# A helical minibinder against a Streptomycetaceae ESX-1 secretion-associated protein

The starting design was a 63-residue minibinder, two helices joined by a loop, lying along a mostly helical face of an ESX-1 secretion-associated protein from Streptomycetaceae.

Target sequence: MGDGLKADIGSLRTGGTDFDRIGKDYQSLVDTLQSALTSLEGQDTPPWGDDDLGEKFGVVYEGLRDGMYESMGHLASKLKEIGGGLNNMAKNHEADENFNESMMKQHVANEEAESQRIAQLKRPGV

Starting design: MKEEAIKILSSAIKLAENELKKIDGWLEFMEGTPEISELLEKAYDKFEEAKNIAKDLKEELES

Modelled complex:
Amino acid sequence: MGDGLKADIGSLRTGGTDFDRIGKDYQSLVDTLQSALTSLEGQDTPPWGDDDLGEKFGVVYEGLRDGMYESMGHLASKLKEIGGGLNNMAKNHEADENFNESMMKQHVANEEAESQRIAQLKRPGV
Amino acid sequence: MKEEAIKILSSAIKLAENELKKIDGWLEFMEGTPEISELLEKAYDKFEEAKNIAKDLKEELES
């Protein structure tokens, strides 16, 4: 019972760290992708050509590119947020377990003291 | 709190599945640009990793 709860706390903490790492790694990929695409766009002749067909393709490309940057950047932020949330849940769960364990130990100690007190009361009279 | 984590992970899985589909579309559009395709494949792999971590953690919490 207690071992399963400790494993859950550990798994939440590990998941939180993994998501934060993946989010940071993903943001780095987005930055690299943006730099690579900017370099391609800066060439004298675009990869898709500079005729009428290539120009129309370029307009579609720019719309897709901008949507891609926004989606990927937002998602990198979301992964880091999920990582933080899981880590905070692990911390809160750990604190709750420590508090519950302390309360249970005090309750057991109080019951033992009460039982001893009752046993002493029975001894003299009976 | 376990139930809250499971809900967050379920949302993360759906988010990752939707993004993987988008990256697949971008890979198809960027076919013929090897440097860009490689970066998009790395991005795909990162989201696939995130999805698998979310699925594994969700399964562990549900058991």
């Amino acid at each position: 019972m207690g071992d399963g709860l400790k494993a859950d706390i550990g798994s939440l903490r590990t998941g939180g760290t993994d998501f934060d790492r993946i989010g940071k790694d993903y943001q780095s990929l987005v930055d690299t992708l943006q730099s690579a695409l900017t370099s391609l766009e800066g060439q004298d002749t675009p990869p898709w050509g500079d005729d009428d067909l290539g120009e129309k393709f370029g307009v579609v490309y720019e719309g897709l590119r901008d949507g891609m940057y926004e989606s990927m950047g937002h998602l990198a932020s979301k992964l880091k947020e999920i990582g933080g949330g899981l880590n905070n849940m692990a911390k809160n769960h750990e604190a709750d377990e420590n508090f519950n364990e302390s309360m249970m130990k005090q309750h057991v100690a109080n019951e033992e003291a009460e039982s001893q007190r009752i046993a002493q009361l029975k001894r003299p009279g009976v | 709190m376990k139930e809250e984590a499971i809900k967050i992970l379920s949302s993360a899985i759906k988010l990752a599945e939707n993004e993987l589909k988008k990256i697949d579309g971008w890979l198809e559009f960027m076919e013929g640009t090897p440097e860009i395709s490689e970066l998009l494949e790395k991005a795909y792999d990162k989201f696939e990793e995130a999805k698998n971590i979310a699925k594994d953690l969700k399964e562990e919490l549900e058991s």

The binder's first helix set I8 against target I82 and M89, W26 against target M68 and M72, and F29 against a patch around target Y61. Its second helix ran from I36, beside target L33 and L37, to L61, beside target D8. Binder K2, K46 and E49 formed salt bridges with target D8, D25 and R21, respectively.

All structures and outcomes here were computed rather than measured, and real binding may differ. Each trial made one swap in the incumbent, the best binder up to that point.

## 1. K42R

Binder K42, in the second helix, rested against target L29. The swap to arginine did not move predicted binding, and the starting design remained the incumbent. R42 touched the same leucine, suggesting that either side chain's aliphatic stem could serve.

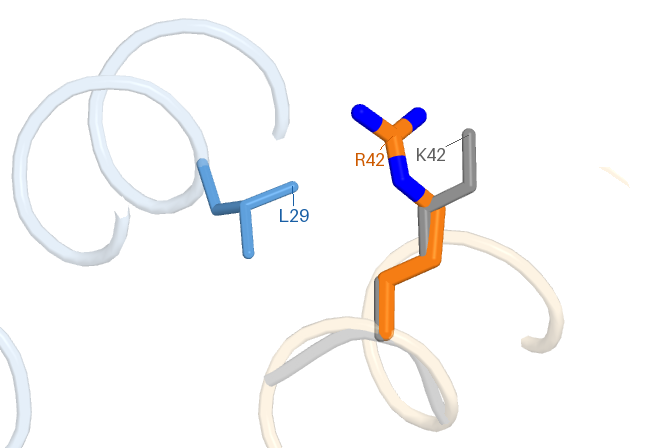
K42R beside target L29, with the old side chain in gray, the new one in orange and the target in blue. Only one of the repeated predictions is pictured each time, with dashes for its possible hydrogen bonds; only those that persist from model to model count as bonds in the text.

## 2. A43Y

Binder A43, in the second helix, lay against target Y26. The computed verdict on A43Y was a probable loss in affinity, so alanine stayed. The variant could not be placed reliably on the target, leaving its contacts unknown. A tyrosine ring may have been too bulky for a spot that fitted a methyl group.

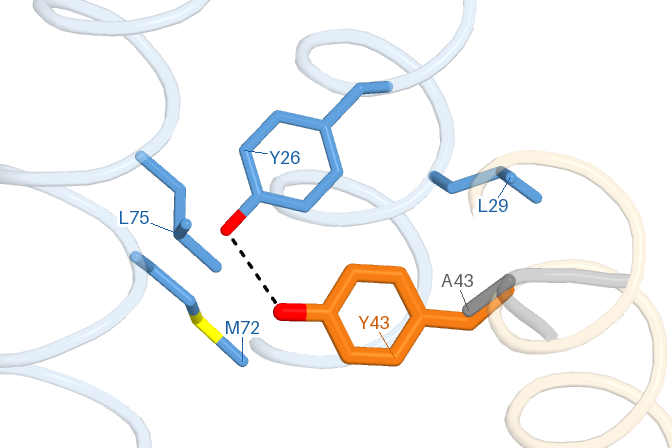
A43Y with target Y26, L29, M72 and L75.

## 3. L9W

Binder L9, early in the first helix, touched target L86. As far as predicted binding went, L9W was detrimental, and it was dropped. No dependable binding arrangement emerged, so crowding by the rigid indole ring is only a possible explanation.

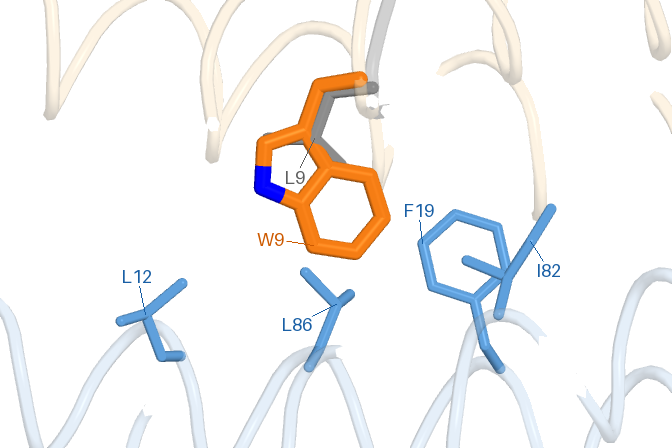
L9W laid onto the earlier design's pose, with target L12, F19, I82 and L86.

## 4. L40G

Binder L40, in the second helix, only grazed target L33 and M68. With L40G applied, modelled binding was reduced, and leucine was retained. G40 had no stable target contact. Binder E19 lost its hydrogen bond to target Y26 and binder W26 left target M72, although binder L15 reached target K78. Glycine probably loosened the helix and removed support for neighbouring side chains.

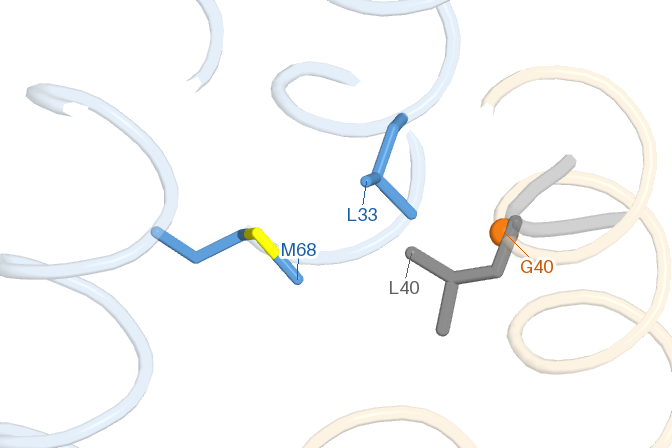
L40G with target L33 and M68.

## 5. M30V

Binder M30, at the end of the first helix, leaned on target Y61. The swap to valine impaired predicted binding and was set aside. V30 made no lasting contact with the target, and binder E19 again lost its bond to target Y26. New contacts from binder L15 to target K78 and binder L40 to target M68 did not compensate. Valine was probably too short, and its branched shape also suits helices less well.

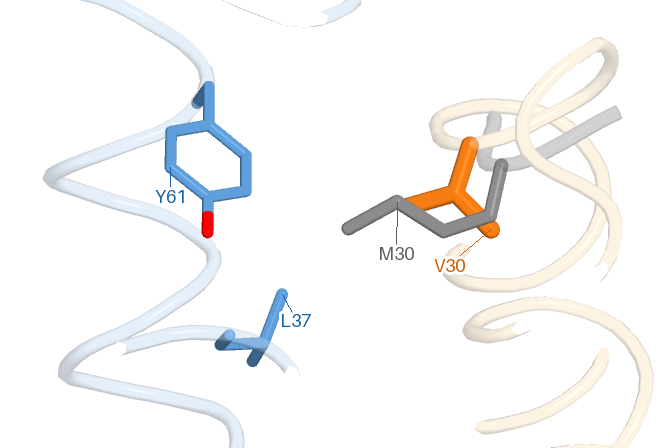
M30V with target L37 and Y61.

## 6. T33F

Binder T33 sat in the connecting loop without a consistent partner on the target. The prediction for T33F was a probable gain in affinity, and the variant became the incumbent. F33 met target P47 and W48, both in a loop, along with target F57. The phenyl ring likely covered a nonpolar patch that the small, polar threonine had left unused.

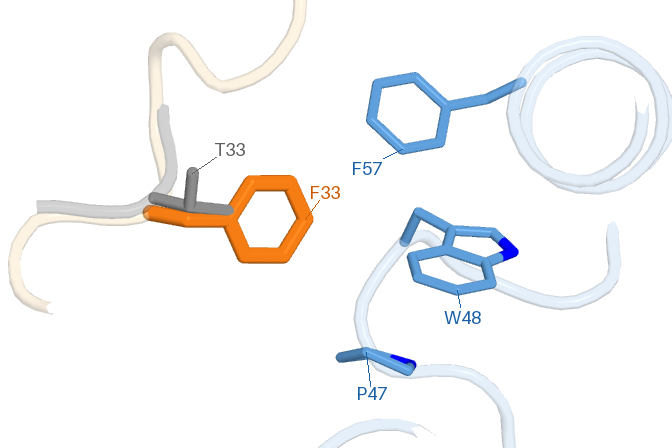
T33F with target P47, W48 and F57.

## 7. M30F

Binder M30 still touched target Y61 in the new incumbent. For modelled binding, M30F was beneficial, and it was carried forward alongside T33F. F30 kept target Y61 and added target L37, L64 and M68, while binder K22 gained a hydrogen bond to target S71. Taken with the valine result, this suggested a hydrophobic pocket that rewarded a side chain large enough to fill it.

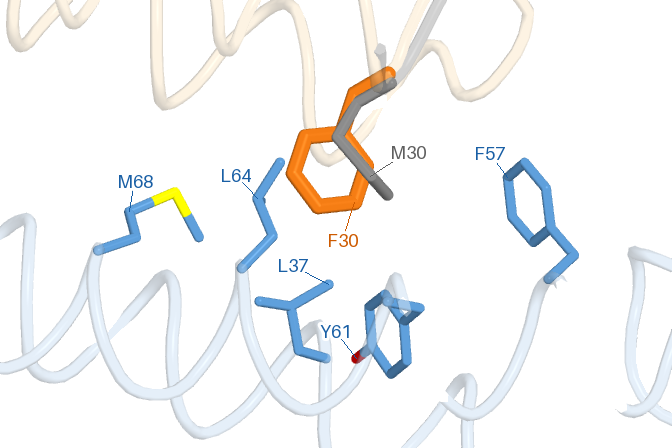
M30F with target L37, F57, Y61, L64 and M68.

## 8. I36W

Binder I36, near the start of the second helix, nestled among target L33, A36 and L37. With I36W in place, predicted binding was greatly reduced, and the incumbent stood. W36 left target A36 but reached target Y61, R65 and M68, hydrogen bonding to the tyrosine. Farther away, binder E19 lost its hydrogen bonds to target Y26 and S71, and binder I8 lost target I82. The large ring may have won local contacts by levering the rest of the binder out of position.

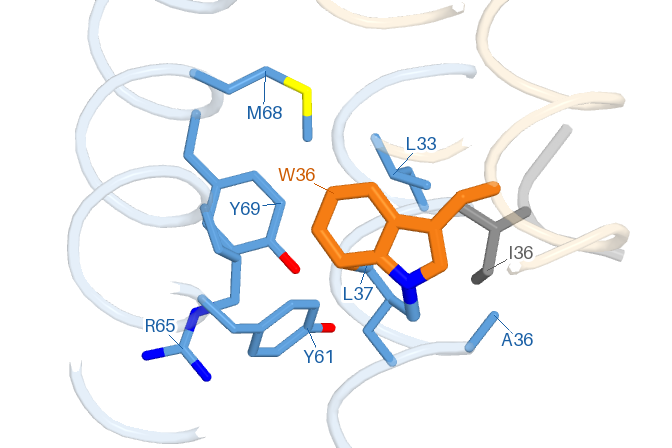
I36W with target L33, A36, L37, Y61, R65, M68 and Y69.

## 9. F33P

Binder F33, in the loop, by this stage touched only target P47. The swap to proline sharply impaired computed binding, so phenylalanine stayed. P33 touched target L40 instead, and binder K22, W26 and F30 lost their respective contacts with target S71, L64 and L37. Besides removing the aromatic ring, proline restricts the backbone, and it probably reshaped the turn enough to disturb the first helix.

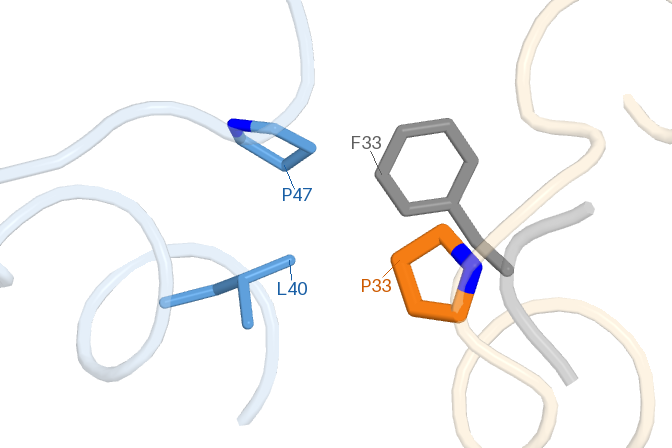
F33P with target L40 and P47.

## 10. L61A

Binder L61, near the end of the second helix, lay against target D8. L61A read as a probable loss in predicted affinity and was not kept. A61 had no regular contact with the target, and the salt bridge from binder K2 to target D8 disappeared, though binder M1 picked up target M89. Leucine may have helped hold both ends of the binder against the target.

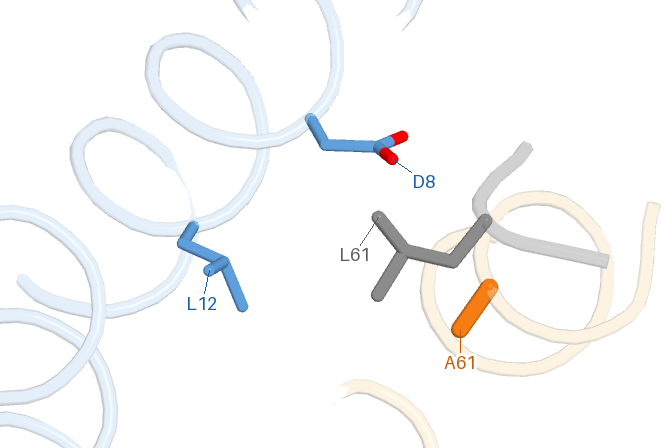
L61A with target D8 and L12.

## 11. E49R

Binder E49, midway along the second helix, formed a salt bridge with target R21 and touched target I22. In terms of predicted binding, E49R was strongly detrimental, and glutamate remained. R49 still touched target I22, but the salt bridge was gone. The reversal likely turned attraction into repulsion, particularly with binder K46 already placing a positive charge near target R21.

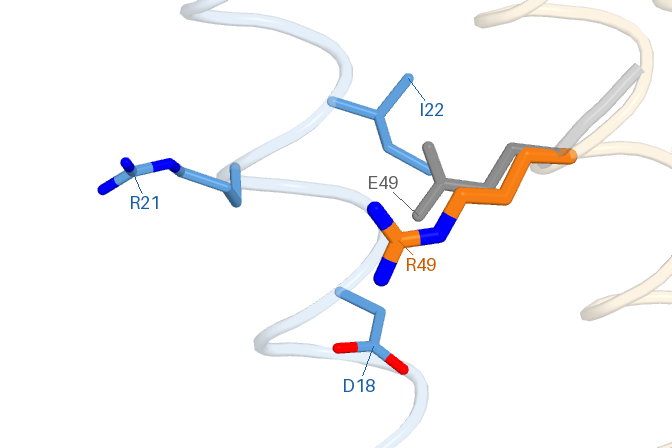
E49R with target D18, R21 and I22.

## 12. K22V

Binder K22, in the first helix, donated a hydrogen bond to target S71. With K22V applied, binding was expected to be maintained, and the incumbent was unchanged. V22 had no persistent target contact, and binder E19 also lost its bond to target S71. These bonds apparently contributed little net benefit, perhaps because water could replace them.

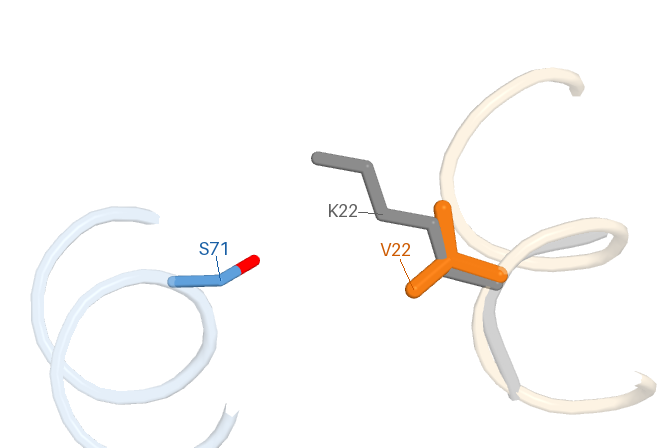
K22V with target S71.

## 13. F47V

Binder F47, in the second helix, pressed against target Y26, L75 and L79. The swap to valine improved predicted binding and joined M30F/T33F in the incumbent. V47 kept target Y26 and L75, while binder A50 took over target L79. Binder E19 gained packing against target Y26, as did binder K46 against target L29, although binder L9 left target L86. The smaller side chain may have let its neighbours settle closer to the target.

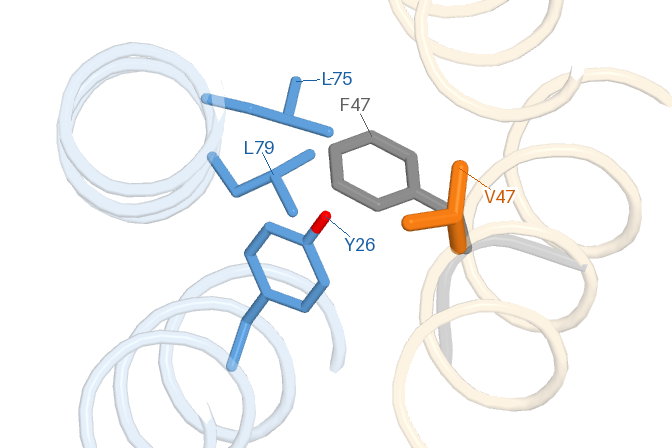
F47V with target Y26, L75 and L79.

## 14. K22Y

Binder K22 still held its hydrogen bond to target S71. The computed reading of K22Y was probably no real difference in affinity, so lysine stayed. Y22 merely brushed the serine. As with valine, the result suggested that the interface depended little on this position.

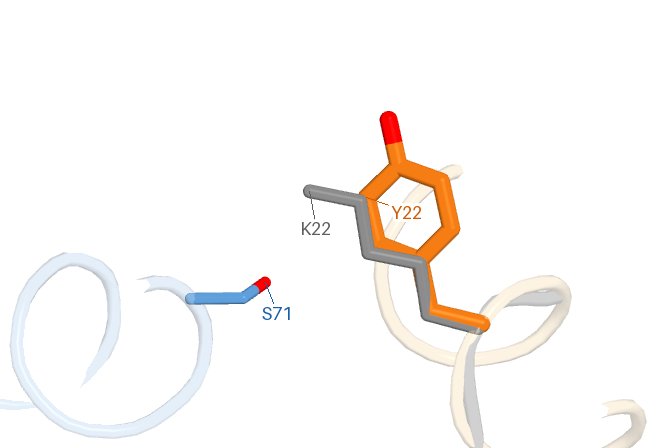
K22Y with target S71.

## 15. F29W

Binder F29, late in the first helix, contacted target F57, V60, Y61 and L64. As far as modelled binding went, F29W was neutral, and it was not adopted. W29 lost target V60 but kept the others. Either aromatic ring seemed able to cover this patch.

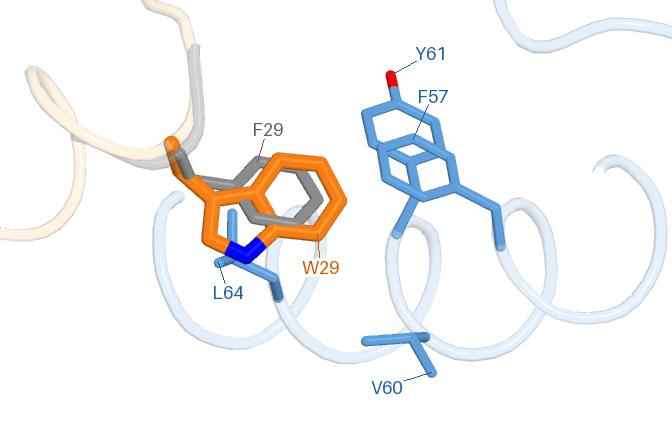
F29W with target F57, V60, Y61 and L64.

## 16. A50L

Binder A50, in the second helix, sat against target I22 and L79. With A50L applied, predicted binding held about level, and alanine was retained. L50 kept both partners, and it and binder A12 reached target F19. However, binder L15, K46 and V47 lost target K78, L29 and L75, respectively. The gains and losses plausibly cancelled.

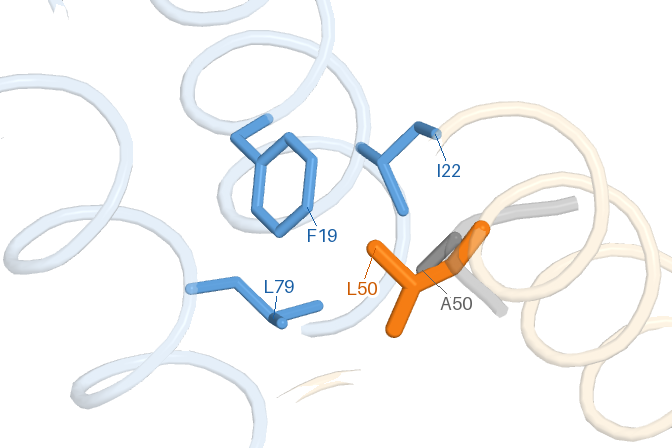
A50L with target F19, I22 and L79.

## The final design and what the target favors

The best design overall was M30F/T33F/F47V. Its predicted binding was far better than that of the starting design, and its interface was modelled with confidence.

Final design: MKEEAIKILSSAIKLAENELKKIDGWLEFFEGFPEISELLEKAYDKVEEAKNIAKDLKEELES

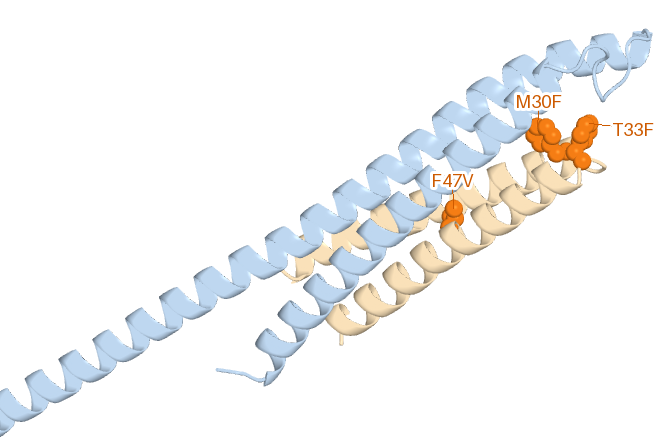
The whole final complex, with the target in pale blue, the binder in pale orange and the M30F/T33F/F47V side chains as orange spheres.

The predictions favored a long hydrophobic interface with aromatic residues around the binder's turn. Phenylalanine suited binder position 30, facing target L37, Y61, L64 and M68, and position 33, beside target P47. Binder W26 and either phenylalanine or tryptophan at 29 completed the cluster. Along the second helix, the predictions preferred more compact side chains: isoleucine at 36, alanine at 43 and valine at 47. They also favored leucines at binder 40 and 61, and glutamate at 49 opposite target R21. Binder positions 22, 42 and 50 tolerated the alternatives tried.

On the same computed evidence, the main things to avoid in the binder were tryptophan at 36, proline at 33 and a positive charge at 49. Large rings at 9 and 43, glycine at 40, and shortened side chains at 30 and 61 also lowered predicted binding.